Reshaping a minibinder against a Paenibacillus endospore appendage protein

A phenylalanine near the C-terminus of the target, the endospore appendages core domain-containing protein of Paenibacillus, offers its aromatic ring to a 73-residue minibinder at a site built largely from strands. Every structure and binding outcome here comes from a model's calculations, and none is measured.

Target sequence: MSCSSSTSNCCQQPIVSVCLAQQDYHLAGSAAVSASTLFGPNPAPVAASGLVSNTSTNSAAITFTFRRGATIVATLAAVASGQTRSFVVPGFTSISATATLGSAVAELCMTEFFRTAV

Starting binder: SEVFSFEVKKDDPNLLEDFRKMMREMFDQYPDEFAAMGFGPDFIDIASENFKRMLKKFFDGDEDFYTFPFYSN

Co-folded model of the target and the binder:
Amino acid sequence: MSCSSSTSNCCQQPIVSVCLAQQDYHLAGSAAVSASTLFGPNPAPVAASGLVSNTSTNSAAITFTFRRGATIVATLAAVASGQTRSFVVPGFTSISATATLGSAVAELCMTEFFRTAV
Amino acid sequence: SEVFSFEVKKDDPNLLEDFRKMMREMFDQYPDEFAAMGFGPDFIDIASENFKRMLKKFFDGDEDFYTFPFYSN
């Protein structure tokens, strides 16, 4: 048996799995300032994989932005109502989201991957 | 800005394989970033098994997920 068939428990540090429930987002009149923080800011960069979903009942599109400090390192642009996207981002400290219409609803589920340096 | 992402549809039989391909491509492009965090090539298998569990929890409503409270409007 190889460690590859036993996920996080065989050869690696425990993996923290964080699944964020539904979160409402509003588009401000000057859209650029209405971002909602979904994760972080974490003091150190993490690698993560996860899923984002736009579960809005209206036609809002949601953009998810991953930052390392102030620098944008990844963007999932214009995730449509009813759409789910996977992501893997190698190093970020925060996730924020903006929407094209108010009352947008997003879900985020992700696993952070990290090891303690010993 | 680089992002590795694909659209996920419930019950798509290729999701795990697509995820593994995406992880391999990402790991090949950013090996130093993952190495700085202590992750070697075996990380692809670990992340893939976690993704499989995540799909089950996300779509099947498994109670084992951690959730953080958020407000609905």

In the starting design, binder residues 4 to 8 pair through backbone hydrogen bonds with target Thr84, Ser86 and Val88. The binder's first two helices cover target Val88 and Pro90, and its third runs from target Phe113 toward Thr84. Each mutant is built on the running best and compared with it, and its changes are kept only if predicted binding improves.

Once E49D+L55F+F68Y is introduced, the binder is predicted to bind more weakly. Binder positions 49 and 68 have no lasting contact before or after, and 55 only grazes target Leu51. The effect may be indirect, since binder Met37 leaves target Ala47 and binder Met54 leaves target Leu51.

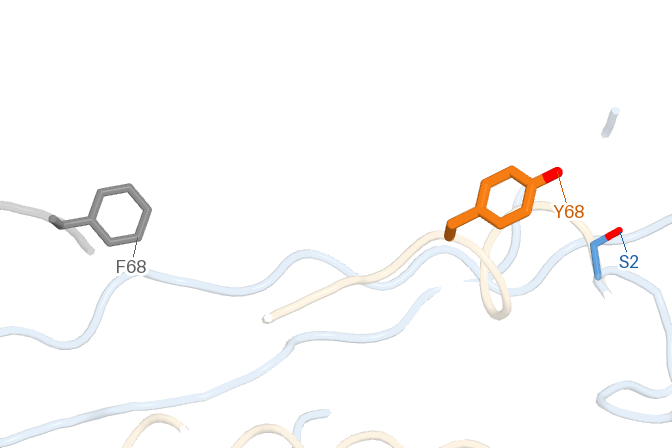
F68Y near target Ser2, with the old side chain gray, the new one orange and the target blue. Here and below, any dashes link polar atoms that lie close in one sampled model; only those that persist from model to model count as bonds in the text.

If V3L+F58L+Y66S is made, binding is expected to be better, and this mutant becomes the running best. Binder Leu3 retains target Leu76 but drops Ala74. In the third helix, Leu58 keeps only target Thr84 from the broad patch the phenylalanine covered, while loop residue Ser66 sits clear. Binder Ile46 now reaches target Phe113, but these mostly shrinking contacts do not explain the gain.

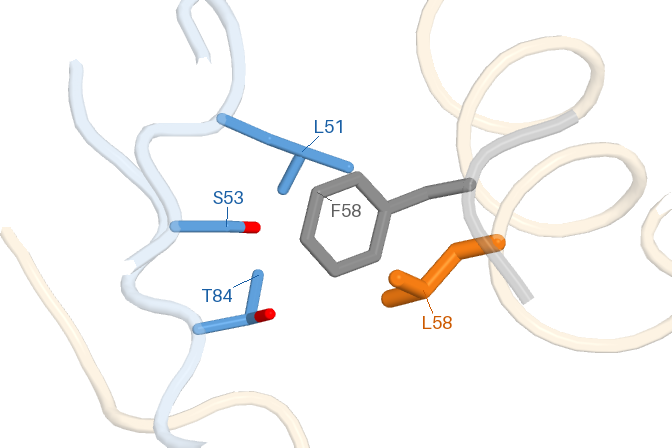
F58L with target Leu51, Ser53 and Thr84.

Modeling suggests that, upon F4M+M23L+G38Y, the binder loses a great deal of affinity. No reliable pose emerges. Previously, binder Phe4 and Met23 met target Val88, and the backbone of binder Gly38 bonded to target Arg115. Glycine permits loop shapes that tyrosine resists, though any of the changes could be responsible.

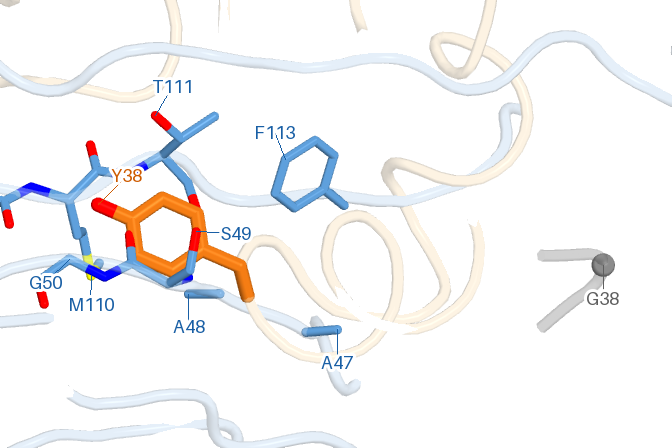
G38Y laid onto the earlier pose, with target Ala47, Ser49, Thr111 and Phe113.

Once F4I+F6L is introduced, the design becomes a weaker binder in the model. Binder Ile4 loses the backbone bond to target Val88. Binder Leu6 still pairs with the backbone of target Ser86 but gives up its other contacts there. These aromatic side chains may help hold the binder's strand in position for pairing.

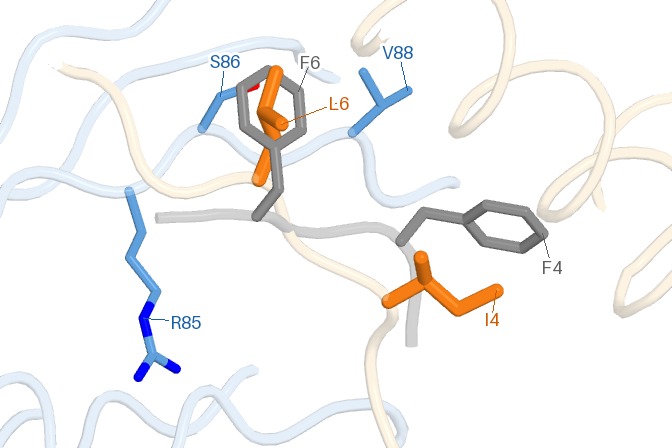
F4I+F6L with target Arg85, Ser86 and Val88.

If L58F+P69D is made, predicted binding is comparable, so the running best stands. The restored ring spreads from target Thr84 onto Gln22, Leu51, Glu107 and Cys109. Binder Asp69, which has the amide hydrogen that proline lacks, pairs with the backbone of target Ser17. Losses elsewhere, including binder Ala47 against target Phe113, may offset these additions.

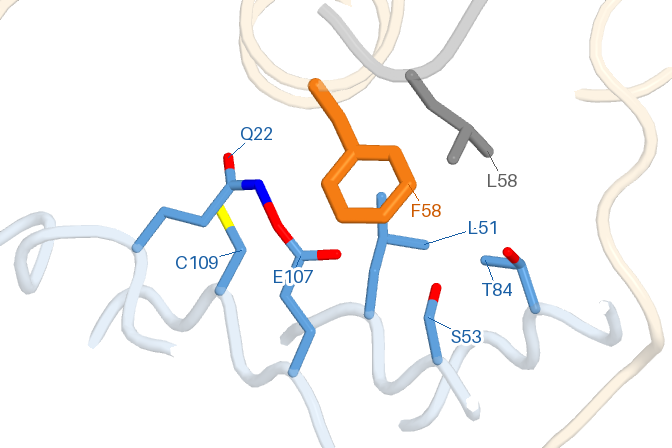
L58F among target Gln22, Leu51, Ser53, Thr84, Glu107 and Cys109.

Modeling suggests that, upon E7S+M22G+Y71F, affinity falls sharply. Binder Ser7 lacks the longer glutamate's hydrogen bond to target Gln83. Binder Gly22 removes the methionine's packing against target Phe87 and Val88, and glycine may also destabilize the first helix. Binder position 71 stays off the interface.

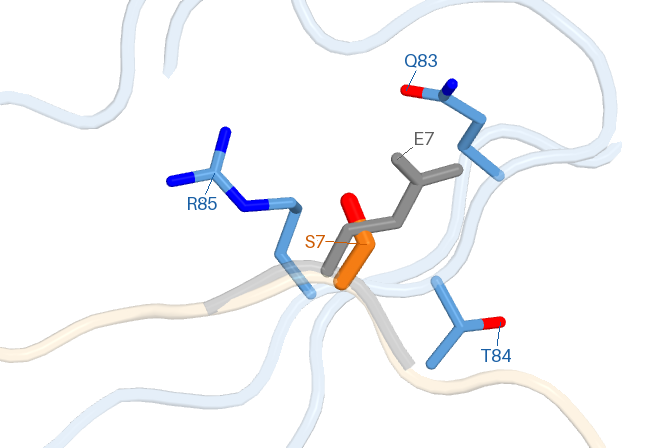
E7S beside target Gln83, Thr84 and Arg85.

Once F4L+M23L+M54L is introduced, computed binding weakens. Binder Leu23 still rests on target Val88, but binder Leu4 loses its backbone bond there. Binder Met54 lay across target Gly50, Leu51, Cys109 and Met110, whereas leucine reaches only Cys109. A long, flexible chain may fit between these strands better than a branched one.

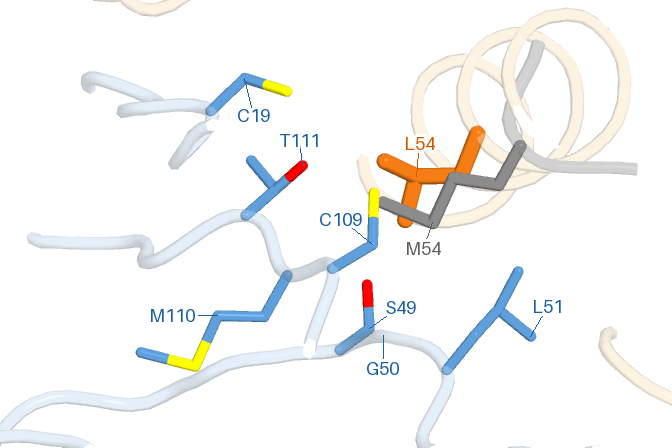
M54L with target Gly50, Leu51, Cys109 and Met110.

If M37D+F70I is made, binding is expected to stay about the same, and neither change is kept. In the second helix, Asp37 trades the methionine's contact with target Val46 for a glancing approach to Arg115. Binder Ile70 loses a faint touch on target Cys19 and Leu20. Neither original side chain appears essential.

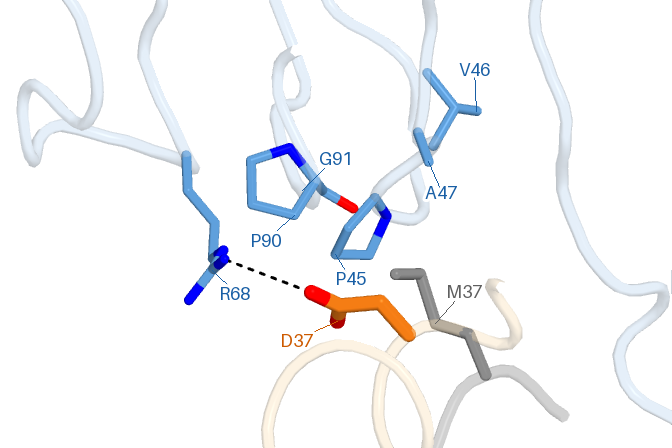
M37D near target Pro45, Val46, Ala47 and Arg68.

Modeling suggests that, upon L3S+F4G+A47L, the binder loses much of its affinity. Binder Ser3 lets go of target Leu76, although Gly4 keeps its backbone bond to target Val88 and binder Leu47 still meets target Phe113. Binder Ser5 and Phe6 lose hydrogen bonds to target Ser86, so stripping the neighboring hydrophobic side chains may loosen the strand.

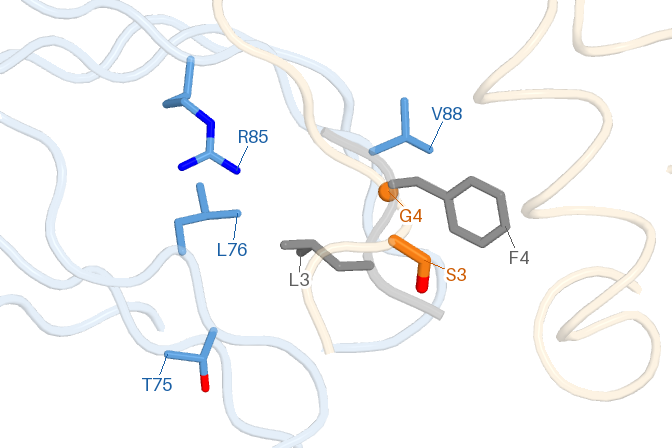
L3S+F4G with target Thr75, Leu76, Arg85 and Val88.

Once A47F+N73W is introduced, the binder is predicted to be far weaker. Its terminal residue 73 has no stable contact in either form. Binder Phe47 touches target Phe113 as alanine did, but binder Phe43 leaves that ring and binder Asn50 loses its bond to target Thr111. Extra bulk at 47 plausibly unseats the third helix.

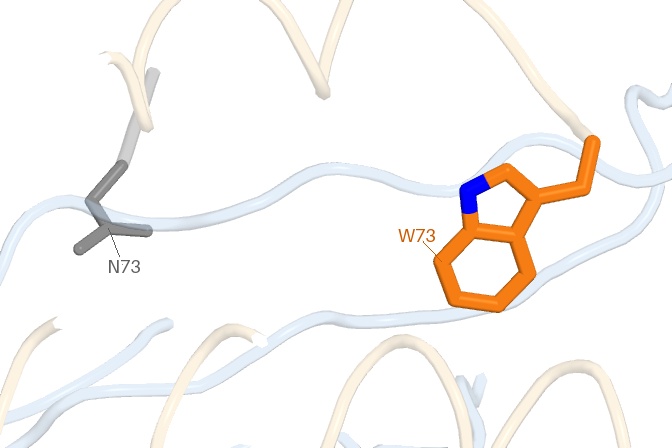
N73W, with no target residue close enough to draw.

If A47N+N50S+K57D is made, binding is expected to be much poorer. The model cannot place this mutant with confidence, leaving only the old contacts as clues. Binder Ala47 faced target Phe113, binder Asn50 bonded to target Thr111, and binder Lys57 leaned on target Gln22. A polar amide may suit the ring poorly, and serine may be too short for the bond.

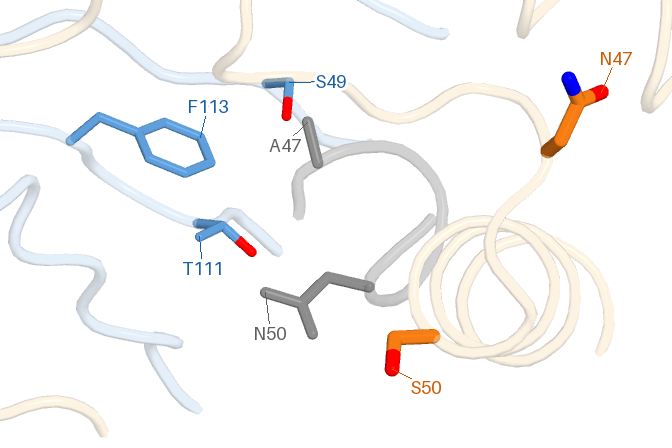
A47N+N50S laid onto the earlier pose, with target Ser49, Thr111 and Phe113.

Modeling suggests that, upon E7L+V8E+F65M, affinity drops steeply, again without a trustworthy pose. Leucine cannot reproduce a side-chain hydrogen bond from binder Glu7 to target Gln83. Glutamate puts a charge where binder Val8 nestled against target Thr84 and Ser86, and binder position 65 gives up the ring that touched target Cys109. Each could contribute.

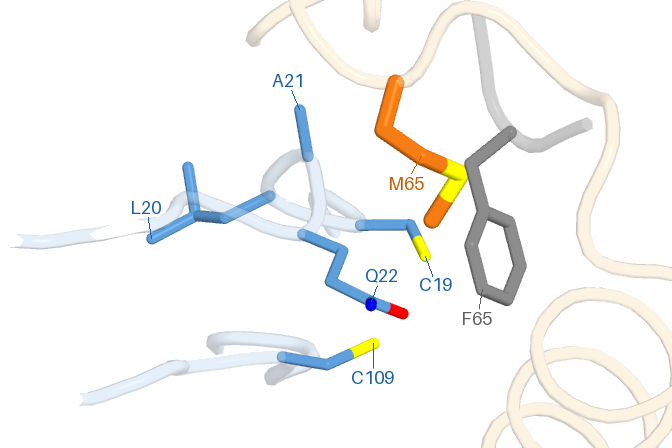
F65M with target Cys19, Leu20, Ala21, Gln22 and Cys109.

Once L3V+F19Y+E33V is introduced, the modeled binder is weaker. Binder Val3 touches target Ala74 as well as Leu76, and binder Tyr19 adds a hydrogen bond to target Ser49. However, binder Val33, while still against target Pro90, cannot form the glutamate's salt bridge to target Arg68. The third helix also sheds contacts with target Leu51, Thr111 and Phe113, which may outweigh the new bond.

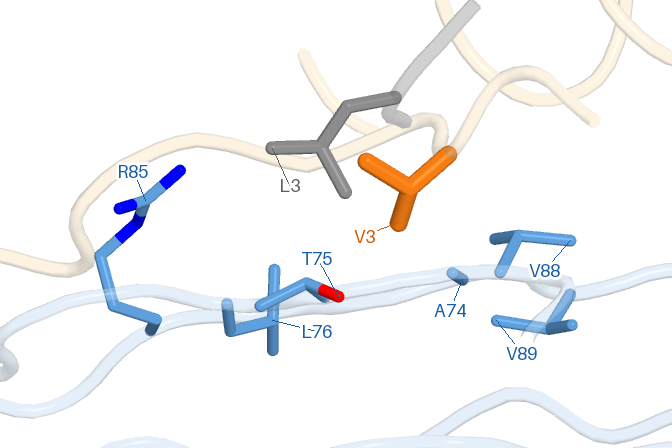
L3V with target Ala74, Thr75, Leu76 and Val89.

If F4K+K57R is made, predicted binding is poorer. Binder Lys4 loses the backbone bond to target Val88, and binder Met26 withdraws from target Val88 and Pro90. A charge may be unwelcome in this nonpolar neighborhood. Meanwhile binder Arg57 merely brushes target Gln22, against which the lysine rested.

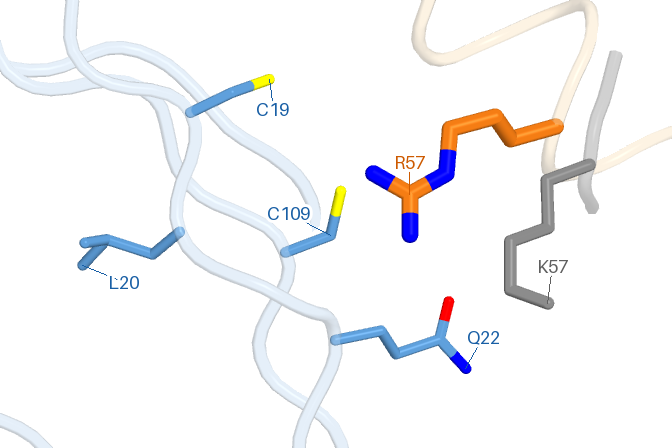
K57R near target Cys19, Leu20, Gln22 and Cys109.

Modeling suggests that, upon S5A+E7Q, the binder loses affinity. Binder Gln7 preserves the glutamate's contacts with target Gln83. Binder Ala5 touches target Phe87 but lacks the serine's hydrogen bonds to target Arg85 and Ser86. The missing hydroxyl is a plausible cause, though the lost charge at 7 cannot be excluded.

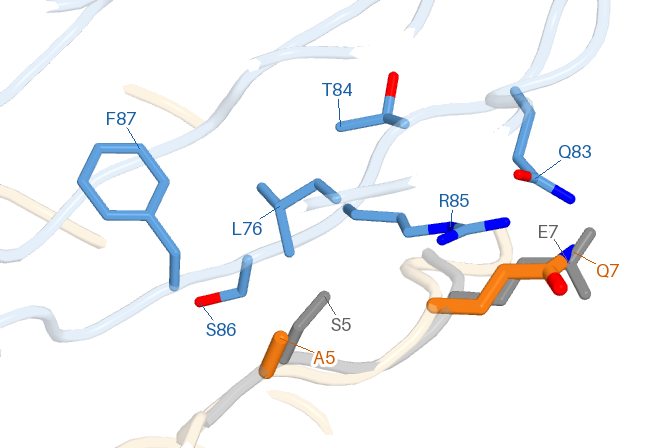
S5A+E7Q along target Gln83, Thr84, Arg85, Ser86 and Phe87.

Once M37V+L58R is introduced, the design is predicted to be a tighter binder, and it becomes the running best. Compact binder Val37 settles against target Pro45, Val46 and Ala47, where methionine met only Val46. Binder Arg58 replaces leucine's packing with hydrogen bonds to target Ser53 and Thr84. Both changes seem to match their surroundings, one nonpolar and one rich in hydroxyls, so neither earns sole credit. The gain comes despite binder Glu33 losing its salt bridge.

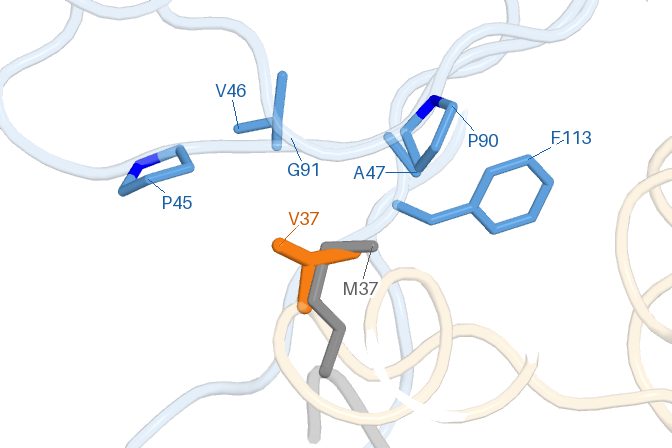
M37V with target Pro45, Val46, Ala47 and Pro90.

If F4L+I46Q+K57R is made, binding is expected to be poorer than for this new running best. Binder Leu4 keeps the backbone bond to target Val88 but leaves target Ala74 and Leu76, which Phe4 had come to cover and binder Leu3 now takes over. Binder Gln46 loses a light touch on target Val16, and binder Arg57 finds target Ala21. The whole pose moves, so the cause is hard to localize.

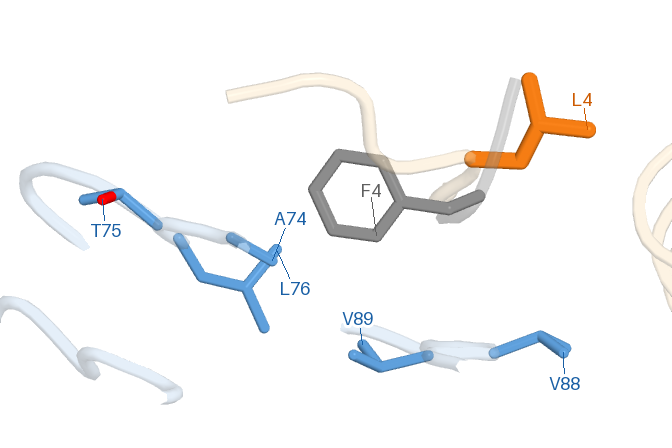
F4L with target Ala74, Thr75, Leu76, Val88 and Val89.

The overall best design carries V3L+M37V+F58R+Y66S relative to the start. It is predicted to bind far better than the starting binder, with a confidently modeled interface.

Final binder: SELFSFEVKKDDPNLLEDFRKMMREMFDQYPDEFAAVGFGPDFIDIASENFKRMLKKRFDGDEDFSTFPFYSN

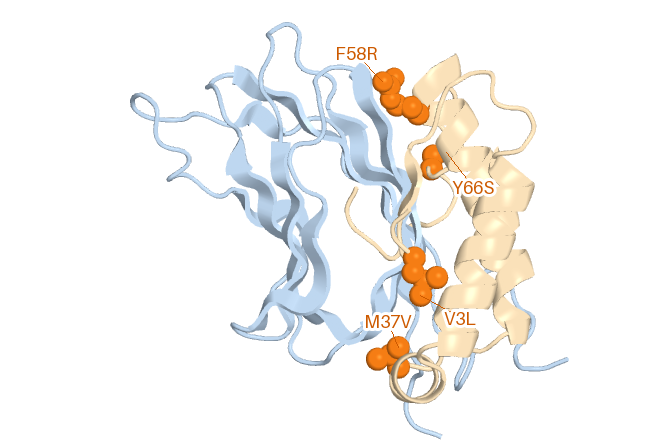
The final complex, with the target pale blue, the binder pale orange and the side chains that differ from the start as orange spheres.

The predictions favor a binder strand paired with target Thr84, Ser86 and Val88, carrying phenylalanines at 4 and 6, a hydroxyl at 5, glutamate at 7 and a compact hydrophobic residue at 8. They favor nonpolar cover for target Val88 from binder Met22, Met23, Met26 and Phe34. Along the third helix, they favor small Ala47 against target Phe113, flanked by binder Phe39 and Phe43, then Asn50 bonded to target Thr111 and flexible Met54 between target Leu51 and Cys109. Binder positions 37 and 58 accept more variety, with valine and arginine the best pair tried.

Because the changes come in groups, these preferences remain inferences. With that caution, the predictions argue against replacing binder Phe4, putting bulk or polarity at 47, charging 8, removing the side chain at 22 or filling the loop at Gly38. They also argue against judging a change by its new contacts alone, without checking what the rest of the interface gives up.